The target is a Uma2 family endonuclease from Bacillaceae.

Target sequence: MNPESSKLYTYADYVQWDGRWELIDGKAYNMSPSPTWEHQFAVMELSFAFRSHFQNKNCYVAIAPFDVRLSESDDYTYAKHVVQPDISVICNRNNLTPNGCLDAPTLIVEVLSPSTALKVYLII

Starting nanobody, numbered sequentially along the chain: QVQLQESGGGLVQAGGSLRLSCAVSGSTSNVRIFDWYRQAPGKQRELVASLYRDDDEQYADSVKGRFTITRDNAKNTVYLQMNSLKPEDTAVYYCHAYSGDGSGPKSADTYWGQGTQVTVSS

Backbone model:
Amino acid sequence: MNPESSKLYTYADYVQWDGRWELIDGKAYNMSPSPTWEHQFAVMELSFAFRSHFQNKNCYVAIAPFDVRLSESDDYTYAKHVVQPDISVICNRNNLTPNGCLDAPTLIVEVLSPSTALKVYLII
Amino acid sequence: QVQLQESGGGLVQAGGSLRLSCAVSGSTSNVRIFDWYRQAPGKQRELVASLYRDDDEQYADSVKGRFTITRDNAKNTVYLQMNSLKPEDTAVYYCHAYSGDGSGPKSADTYWGQGTQVTVSS
């Protein structure tokens, strides 16, 4: 029996699941266990720096858990990409909903393992 | 098991308004998304509006600013308020729902109503 990894999911499926997940190209990935204190500290320090920098620039700074929906069409209920960046900066407020961000944020930051906790991963 | 029954369709002149209702019954505690779809004769069924958690609304571009989806949890009813109706809005309108039991990853269960006709005359 093949695992459900061959099944493609959308945000409409994702919101029915307990636990923490991401969707990449319709495939579900279970998120890592709770972060270390070092990861939490790095996220807090970086988020403070970003909030301070952006506070007068009409941008919103969010920290995980925070859903970012990416879709090839404007049908975000059926988005095949749902990610939870550690930090997101959103300067287009029209992309904000009560349940996260539609489309790519202005900037995202991923804080990696404890040995690389200060590395900043930028994909925007 | 979820049952959906639409009502409120009818004939209306262009520029008019209608409110569609979708009565929701059965095992409703795990229904987190409601949609309205429509299908005009000879066309494919299209998504019109989606509502997630009573506050995350998405609309097709063709209806943005004219249509509003809402939910009344006390009445177990989902509404589609349609204002500034155009002849192009003439279609059968369907209520649609997604549910799950929290387990996953798996596809949500989906449910359809039987539809209600909306006819907009010029």
């Amino acid at each position: 029996m093949n695992p459900e990894s061959s099944k493609l999911y959308t945000y409409a499926d994702y919101v029915q699941w307990d636990g923490r997940w991401e969707l990449i190209d319709g495939k579900a990935y279970n998120m890592s266990p709770s972060p270390t204190w070092e990861h939490q500290f790095a996220v807090m320090e970086l988020s403070f720096a970003f909030r301070s920098h952006f506070q007068n620039k009409n941008c919103y700074v969010a920290i995980a858990p925070f859903d970012v929906r990416l879709s090839e069409s404007d049908d975000y209920t059926y988005a095949k990409h749902v990610v939870q960046p550690d930090i997101s900066v959103i300067c287009n407020r029209n992309n904000l909903t009560p349940n996260g961000c539609l489309d790519a944020p202005t900037l995202i930051v991923e804080v990696l393992s404890p040995s690389t906790a200060l590395k900043v991963y930028l994909i925007i | 098991q979820v049952q959906l029954q639409e009502s409120g369709g009818g004939l209306v002149q262009a520029g008019g308004s209608l409110r569609l209702s979708c009565a929701v019954s059965g095992s409703t505690s795990n229904v987190r998304i409601f949609d309205w779809y429509r299908q005009a004769p000879g066309k494919q069924r299209e998504l019109v509006a989606s509502l997630y958690r009573d506050d995350d609304e998405q609309y097709a571009d063709s209806v943005k600013g004219r249509f509003t989806i809402t939910r009344d949890n006390a009445k177990n009813t989902v509404y589609l308020q349609m204002n500034s109706l155009k002849p192009e809005d003439t279609a059968v309108y369907y209520c649609h729902a997604y549910s799950g039991d929290g387990s996953g990853p798996k596809s949500a269960d989906t449910y359809w109503g039987q539809g209600t006709q909306v006819t907009v005359s010029s």

All structures, and all verdicts on whether binding improves, weakens or holds, are computed rather than measured.

## Design 1: G100A

The change adds a methyl group to Gly100 in the nanobody's CDR3, whose backbone hydrogen-bonds to target Gln16. It is predicted to be severely damaging, and no reliable complex emerges. The loop may need a backbone shape that glycine adopts more easily than other residues. The starting nanobody remains the parent, the design on which the next change is made.

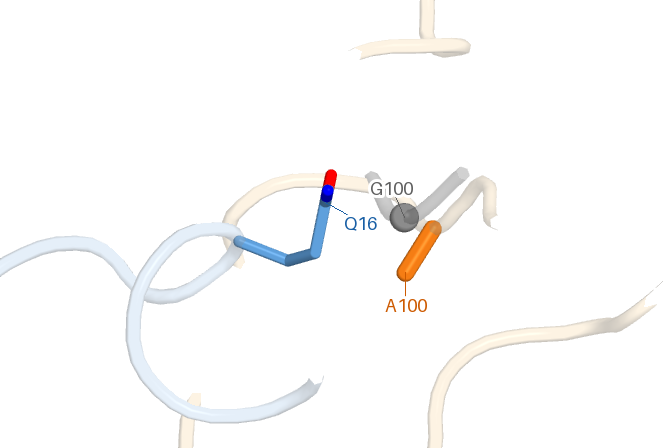
G100A beside target Gln16, with the old residue in gray, the new side chain in orange and the target in blue. Throughout, dashed lines are the polar contacts of just the one model drawn; some don't hold up in repeat predictions, and the text doesn't count them.

## Design 2: Y52V

Tyr52 in CDR2 rests against target Tyr11, Val15 and Asn99. Replacing it with valine is favored by the calculation, and this design becomes the parent.

Val52 gives up the ring's packing and makes a backbone hydrogen bond to Asn99. Binder Arg32 gains a salt bridge to target Asp18, and binder Arg53 engages target Val15, though some contacts with target Gln16, Thr77 and Tyr78 are lost. The smaller side chain probably lets the neighboring loops settle differently.

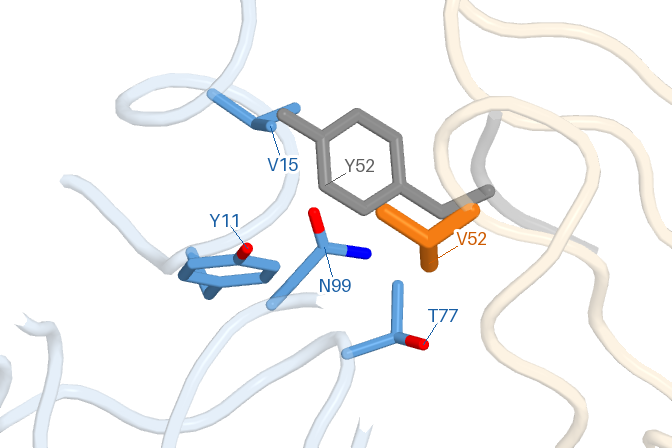
Y52V among target Tyr11, Val15, Thr77 and Asn99.

## Design 3: K106S

Serine replaces Lys106 of CDR3, which hydrogen-bonds through its backbone to target Trp17. The calculation strongly disfavors it. Ser106 only grazes the target, the Trp17 bond is gone, and binder Pro105 loses its backbone bond to target Tyr9. A long side chain may help hold this stretch of backbone in position.

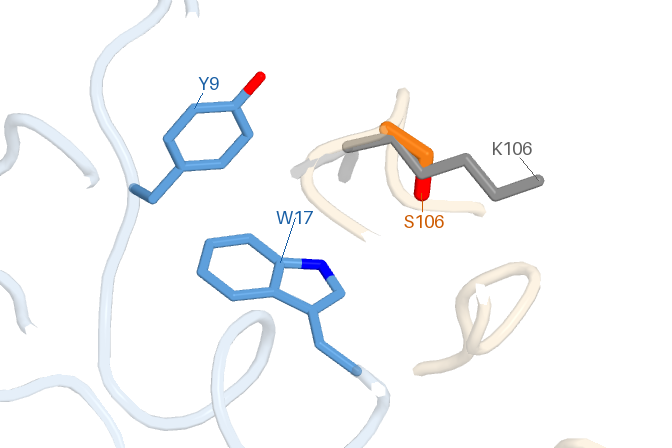
K106S with target Tyr9 and Trp17.

## Design 4: S99H and G100D

Two CDR3 neighbors change together: Ser99, which brushes target Gln16, and Gly100, whose backbone bonds to it. The pair is predicted to be highly damaging, and the nanobody cannot be placed with confidence. Losing the glycine could be enough, as in design 1, but the two effects cannot be separated.

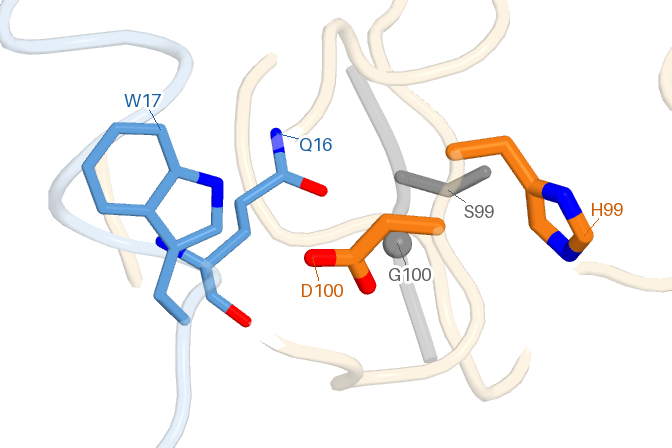
S99H and G100D near target Gln16 and Trp17.

## Design 5: S107N

Ser107 in CDR3 lies in faint contact with target Tyr9 and Asp13. Asparagine is predicted to be tolerated, performing about like the parent. It packs against Tyr9 and hydrogen-bonds to Asp13, while binder Pro105 reaches target Glu4. These added contacts bring no clear benefit, and the change is not kept.

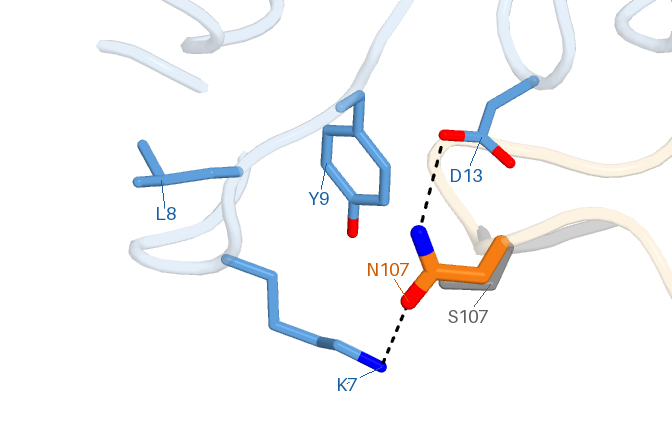
S107N alongside target Lys7, Leu8, Tyr9 and Asp13.

## Design 6: G104D and P105H

In CDR3, Gly104 skims target Trp17 and Trp21. Its neighbor Pro105 nestles among target Tyr9, Trp17, Trp21 and Ala28, with a backbone hydrogen bond to Tyr9. Changing both is heavily disfavored by the calculation, which finds no dependable binding arrangement. Proline's ring suits an aromatic pocket and glycine permits tight turns, so either loss could be responsible, as could the added polarity.

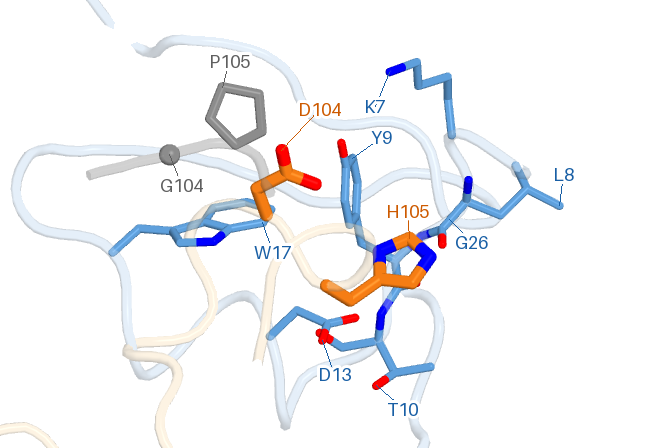
G104D and P105H laid onto the parent's pose, near target residues including Tyr9, Asp13 and Trp17.

## Design 7: D56E

Asp56 in CDR2 forms a salt bridge with target Arg69, hydrogen-bonds to target Thr97 and Asn99, and packs along Thr97 to Asn99. Lengthening it by one methylene is predicted to be advantageous, so D56E joins Y52V in the parent.

Glu56 keeps the salt bridge and hydrogen bonds, with its packing confined to Thr97. Binder Asp55 now bonds to Asn99, and binder Leu47 and Ser50 regain contact with target Tyr78 and Thr77, respectively. The extra reach may preserve the charge pair while letting nearby residues seat better.

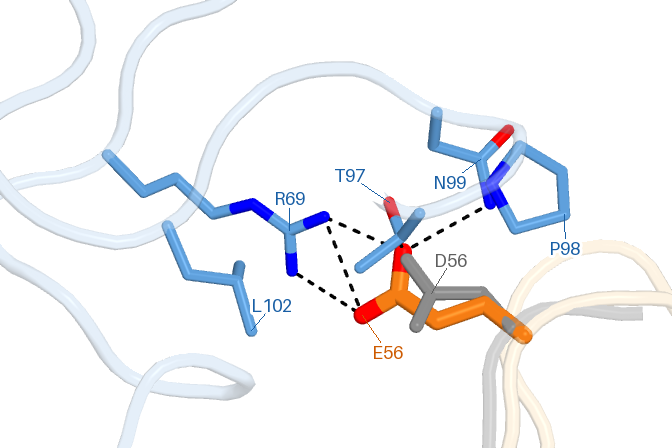
D56E with target Arg69, Thr97, Pro98, Asn99 and Leu102.

## Design 8: S99G

This change removes the side chain of CDR3 Ser99, which has only a glancing contact with target Gln16. The predicted effect is neutral, and serine stays. Gly99 is just as peripheral. Binder Arg32 gains a hydrogen bond to the Gln16 backbone, while binder Gly100 loses its bond to Gln16 and binder Ser50 its packing against target Thr77. These shifts may roughly cancel.

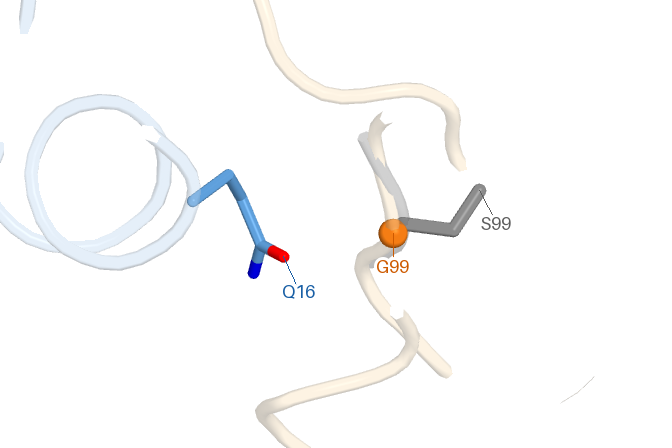
S99G next to target Gln16.

## Design 9: G100N

Asparagine takes the place of binder Gly100, whose backbone bonds to target Gln16. The design is disfavored by the calculation relative to the parent. Asn100 leans against Gln16, but the backbone bond disappears. Since the smaller alanine fares badly too, the loss of glycine's backbone freedom is a likelier cause than bulk alone.

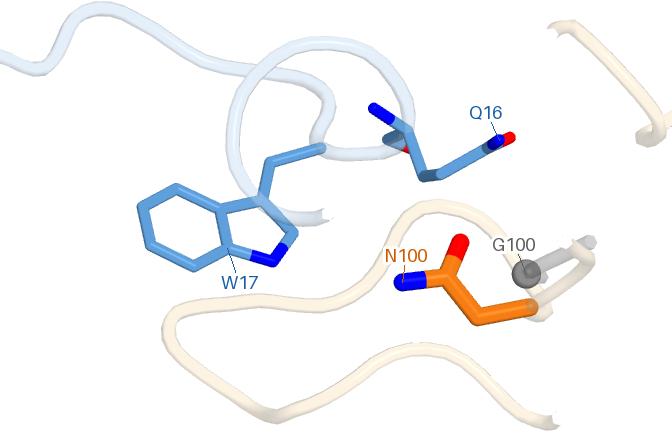
G100N beside target Gln16 and Trp17.

## Design 10: K106R

Binder Lys106, with its backbone bond to target Trp17, becomes arginine. The exchange is predicted to be tolerated without a clear gain, and the parent keeps lysine. Arg106 retains the bond, and binder Gly102 recovers a backbone pairing with target Gln16. Set against serine, this suggests that length, positive charge or both support the loop.

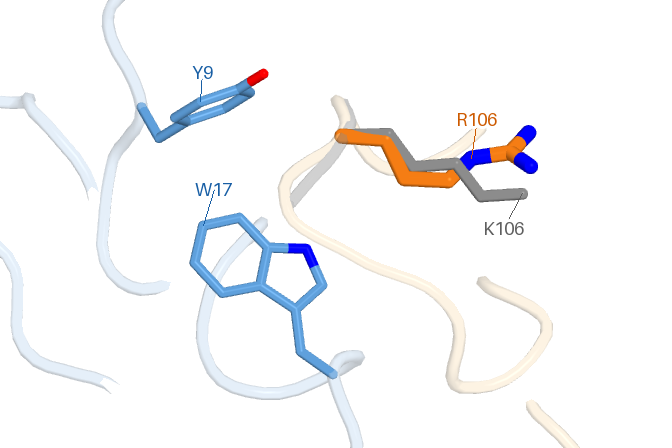
K106R near target Tyr9 and Trp17.

## Design 11: P105W

Binder Pro105 packs against target Glu4, Tyr9, Trp17, Trp21 and Ala28, and its backbone bonds to Tyr9. Tryptophan here is predicted to be damaging.

Trp105 still meets Trp17, Trp21 and Ala28 and reaches target Asn2, but loses Tyr9 and Glu4. Despite some gains farther away, binder Arg32 loses its salt bridge to target Asp18 and binder Tyr37 its hydrogen bond to target Tyr78. The large indole probably fits the pocket less well than compact proline, shifting the rest of the interface.

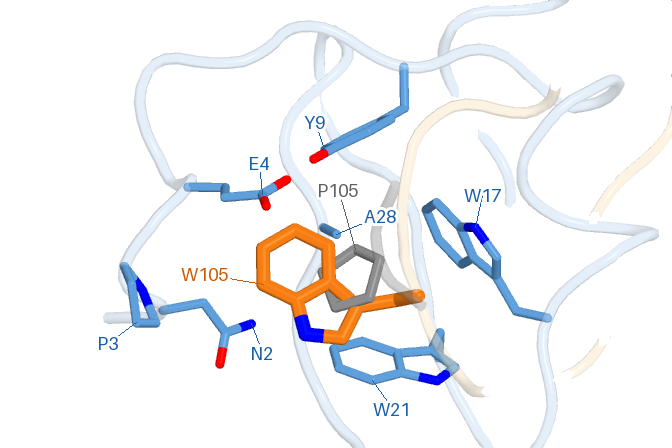
P105W among target residues including Asn2, Tyr9, Trp17, Trp21 and Ala28.

## Design 12: E56L

Leucine replaces Glu56 of CDR2, the salt-bridge partner of target Arg69 and hydrogen-bond partner of target Thr97 and Asn99. The calculation disfavors this by a wide margin and yields no trustworthy complex. Leucine's side chain can make none of these polar interactions, which suggests that the carboxylate shared by aspartate and glutamate is what this site needs.

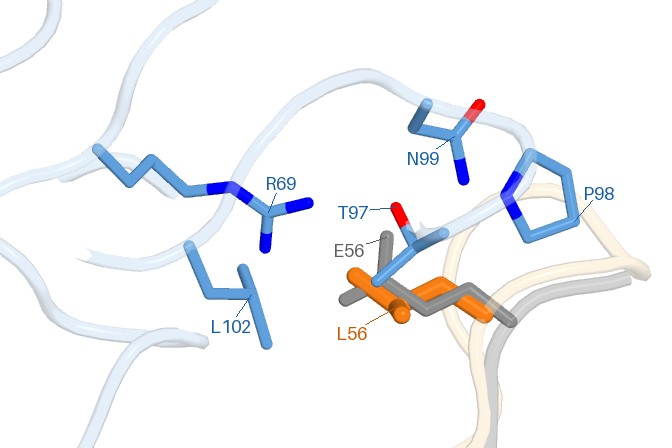
E56L laid onto the parent's pose, with target Arg69, Thr97, Pro98, Asn99 and Leu102.

## Design 13: K106T

Threonine is tried at binder Lys106, whose backbone bonds to target Trp17. It is predicted to be damaging, though the drop is smaller than with serine. The Trp17 bond survives and binder Ser50 gains a hydrogen bond to target Thr77, but binder Arg32 loses its salt bridge to target Asp18. The local contacts do not explain the result, although it fits a preference for a long, basic residue.

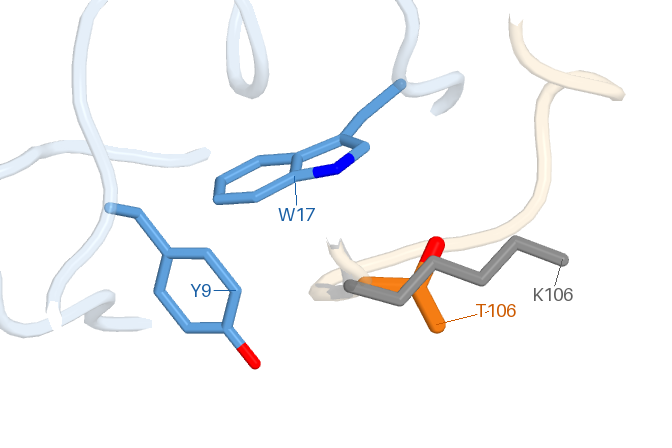
K106T beside target Tyr9 and Trp17.

## Design 14: V52I and Y98Q

Val52 in CDR2 sits loosely near target Tyr11, Val15, Thr77 and Asn99, while Tyr98 in CDR3 packs against target Ala12 and Tyr78. Together, the changes are predicted to be advantageous, and both pass into the parent.

Ile52 packs against Tyr11 and Thr77. Gln98 lies against Tyr78, hydrogen-bonds to it, and adds a backbone bond to target Gln16. Binder Ser50 and Gly102 gain hydrogen bonds to Thr77 and Gln16, respectively. Isoleucine may fill space left by valine without tyrosine's bulk, and glutamine may let CDR3 sit closer, but neither can be credited alone.

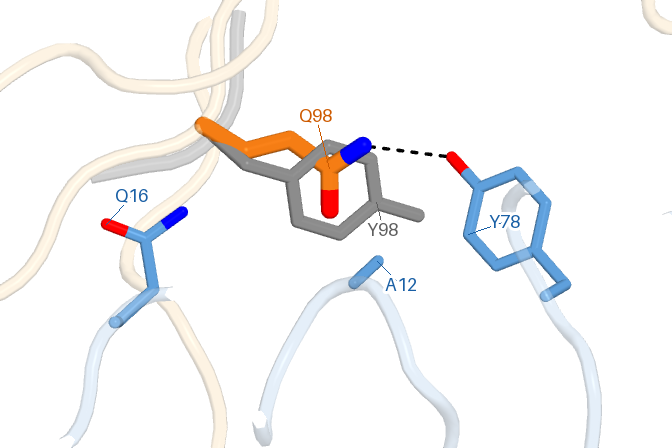
Y98Q with target Ala12, Gln16 and Tyr78.

## Design 15: G100H and A108S

Both CDR3 residues make backbone hydrogen bonds, Gly100 to target Gln16 and Ala108 to target Asp13, and Ala108 also packs against Gln16. The combination is disfavored by the calculation and is dropped.

His100 packs against Gln16 and target Trp17 but lacks the backbone bond, while Ser108 adds a side-chain bond to Asp13. Binder Gly102 loses its backbone pairing with Gln16 and target Asp18, and binder Arg32 its salt bridge. Distortion at position 100 would match the earlier designs, though a contribution from Ser108 cannot be excluded.

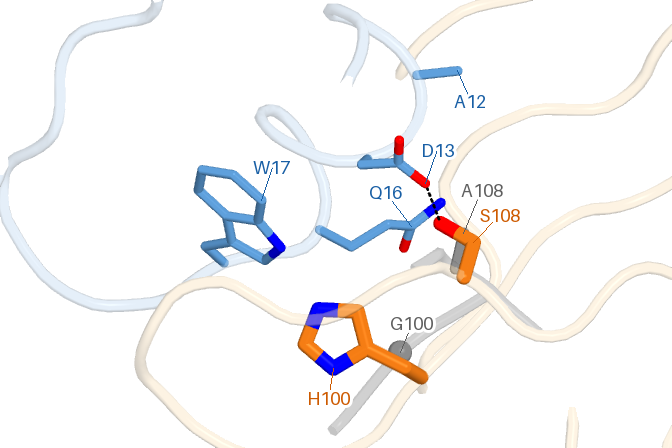
G100H and A108S near target Ala12, Asp13, Gln16 and Trp17.

## Final design

Design 14 is the best overall. It carries Y52I, D56E and Y98Q, is strongly favored over the starting nanobody, and has a confidently predicted interface.

Final sequence: QVQLQESGGGLVQAGGSLRLSCAVSGSTSNVRIFDWYRQAPGKQRELVASLIRDDEEQYADSVKGRFTITRDNAKNTVYLQMNSLKPEDTAVYYCHAQSGDGSGPKSADTYWGQGTQVTVSS

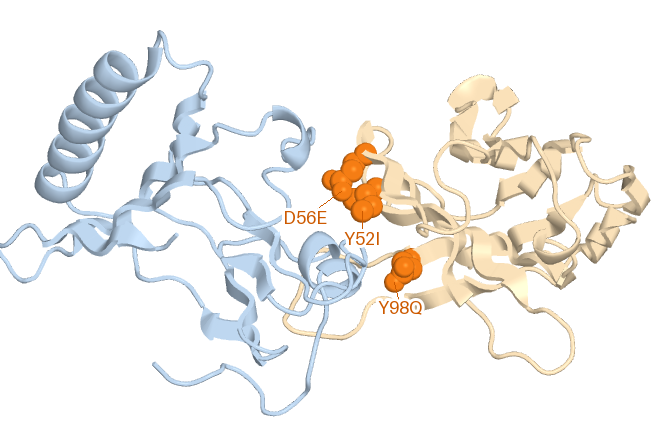
The whole final complex, with the target in pale blue, the binder in pale orange and the side chains that differ from the start as orange spheres.

## What the target wants

The predictions favor a CDR3 that uses its backbone to bond with target Tyr9, Asp13 and Gln16 to Asp18. This goes with glycine at binder position 100, proline at 105 in the target's aromatic pocket, and lysine or arginine at 106. Binder positions 99 and 107 tolerate glycine and asparagine, respectively.

In CDR2, the predictions favor an acid at 56 facing target Arg69, preferably glutamate, and a branched aliphatic residue at 52 over tyrosine. The best combination pairs Ile52 with Gln98, which joins framework Tyr37 and Leu47 around target Tyr78. Binder Arg32 is never varied, but its salt bridge to target Asp18 appears with the first improvement and vanishes in several disfavored designs.

The changes to avoid, on these predictions, are replacing Gly100, putting a bulky ring at 105, shortening 106 to a small hydroxyl residue, and making 56 hydrophobic. New side-chain contacts alone do not ensure better predicted binding, especially when they cost CDR3 its backbone hydrogen bonds.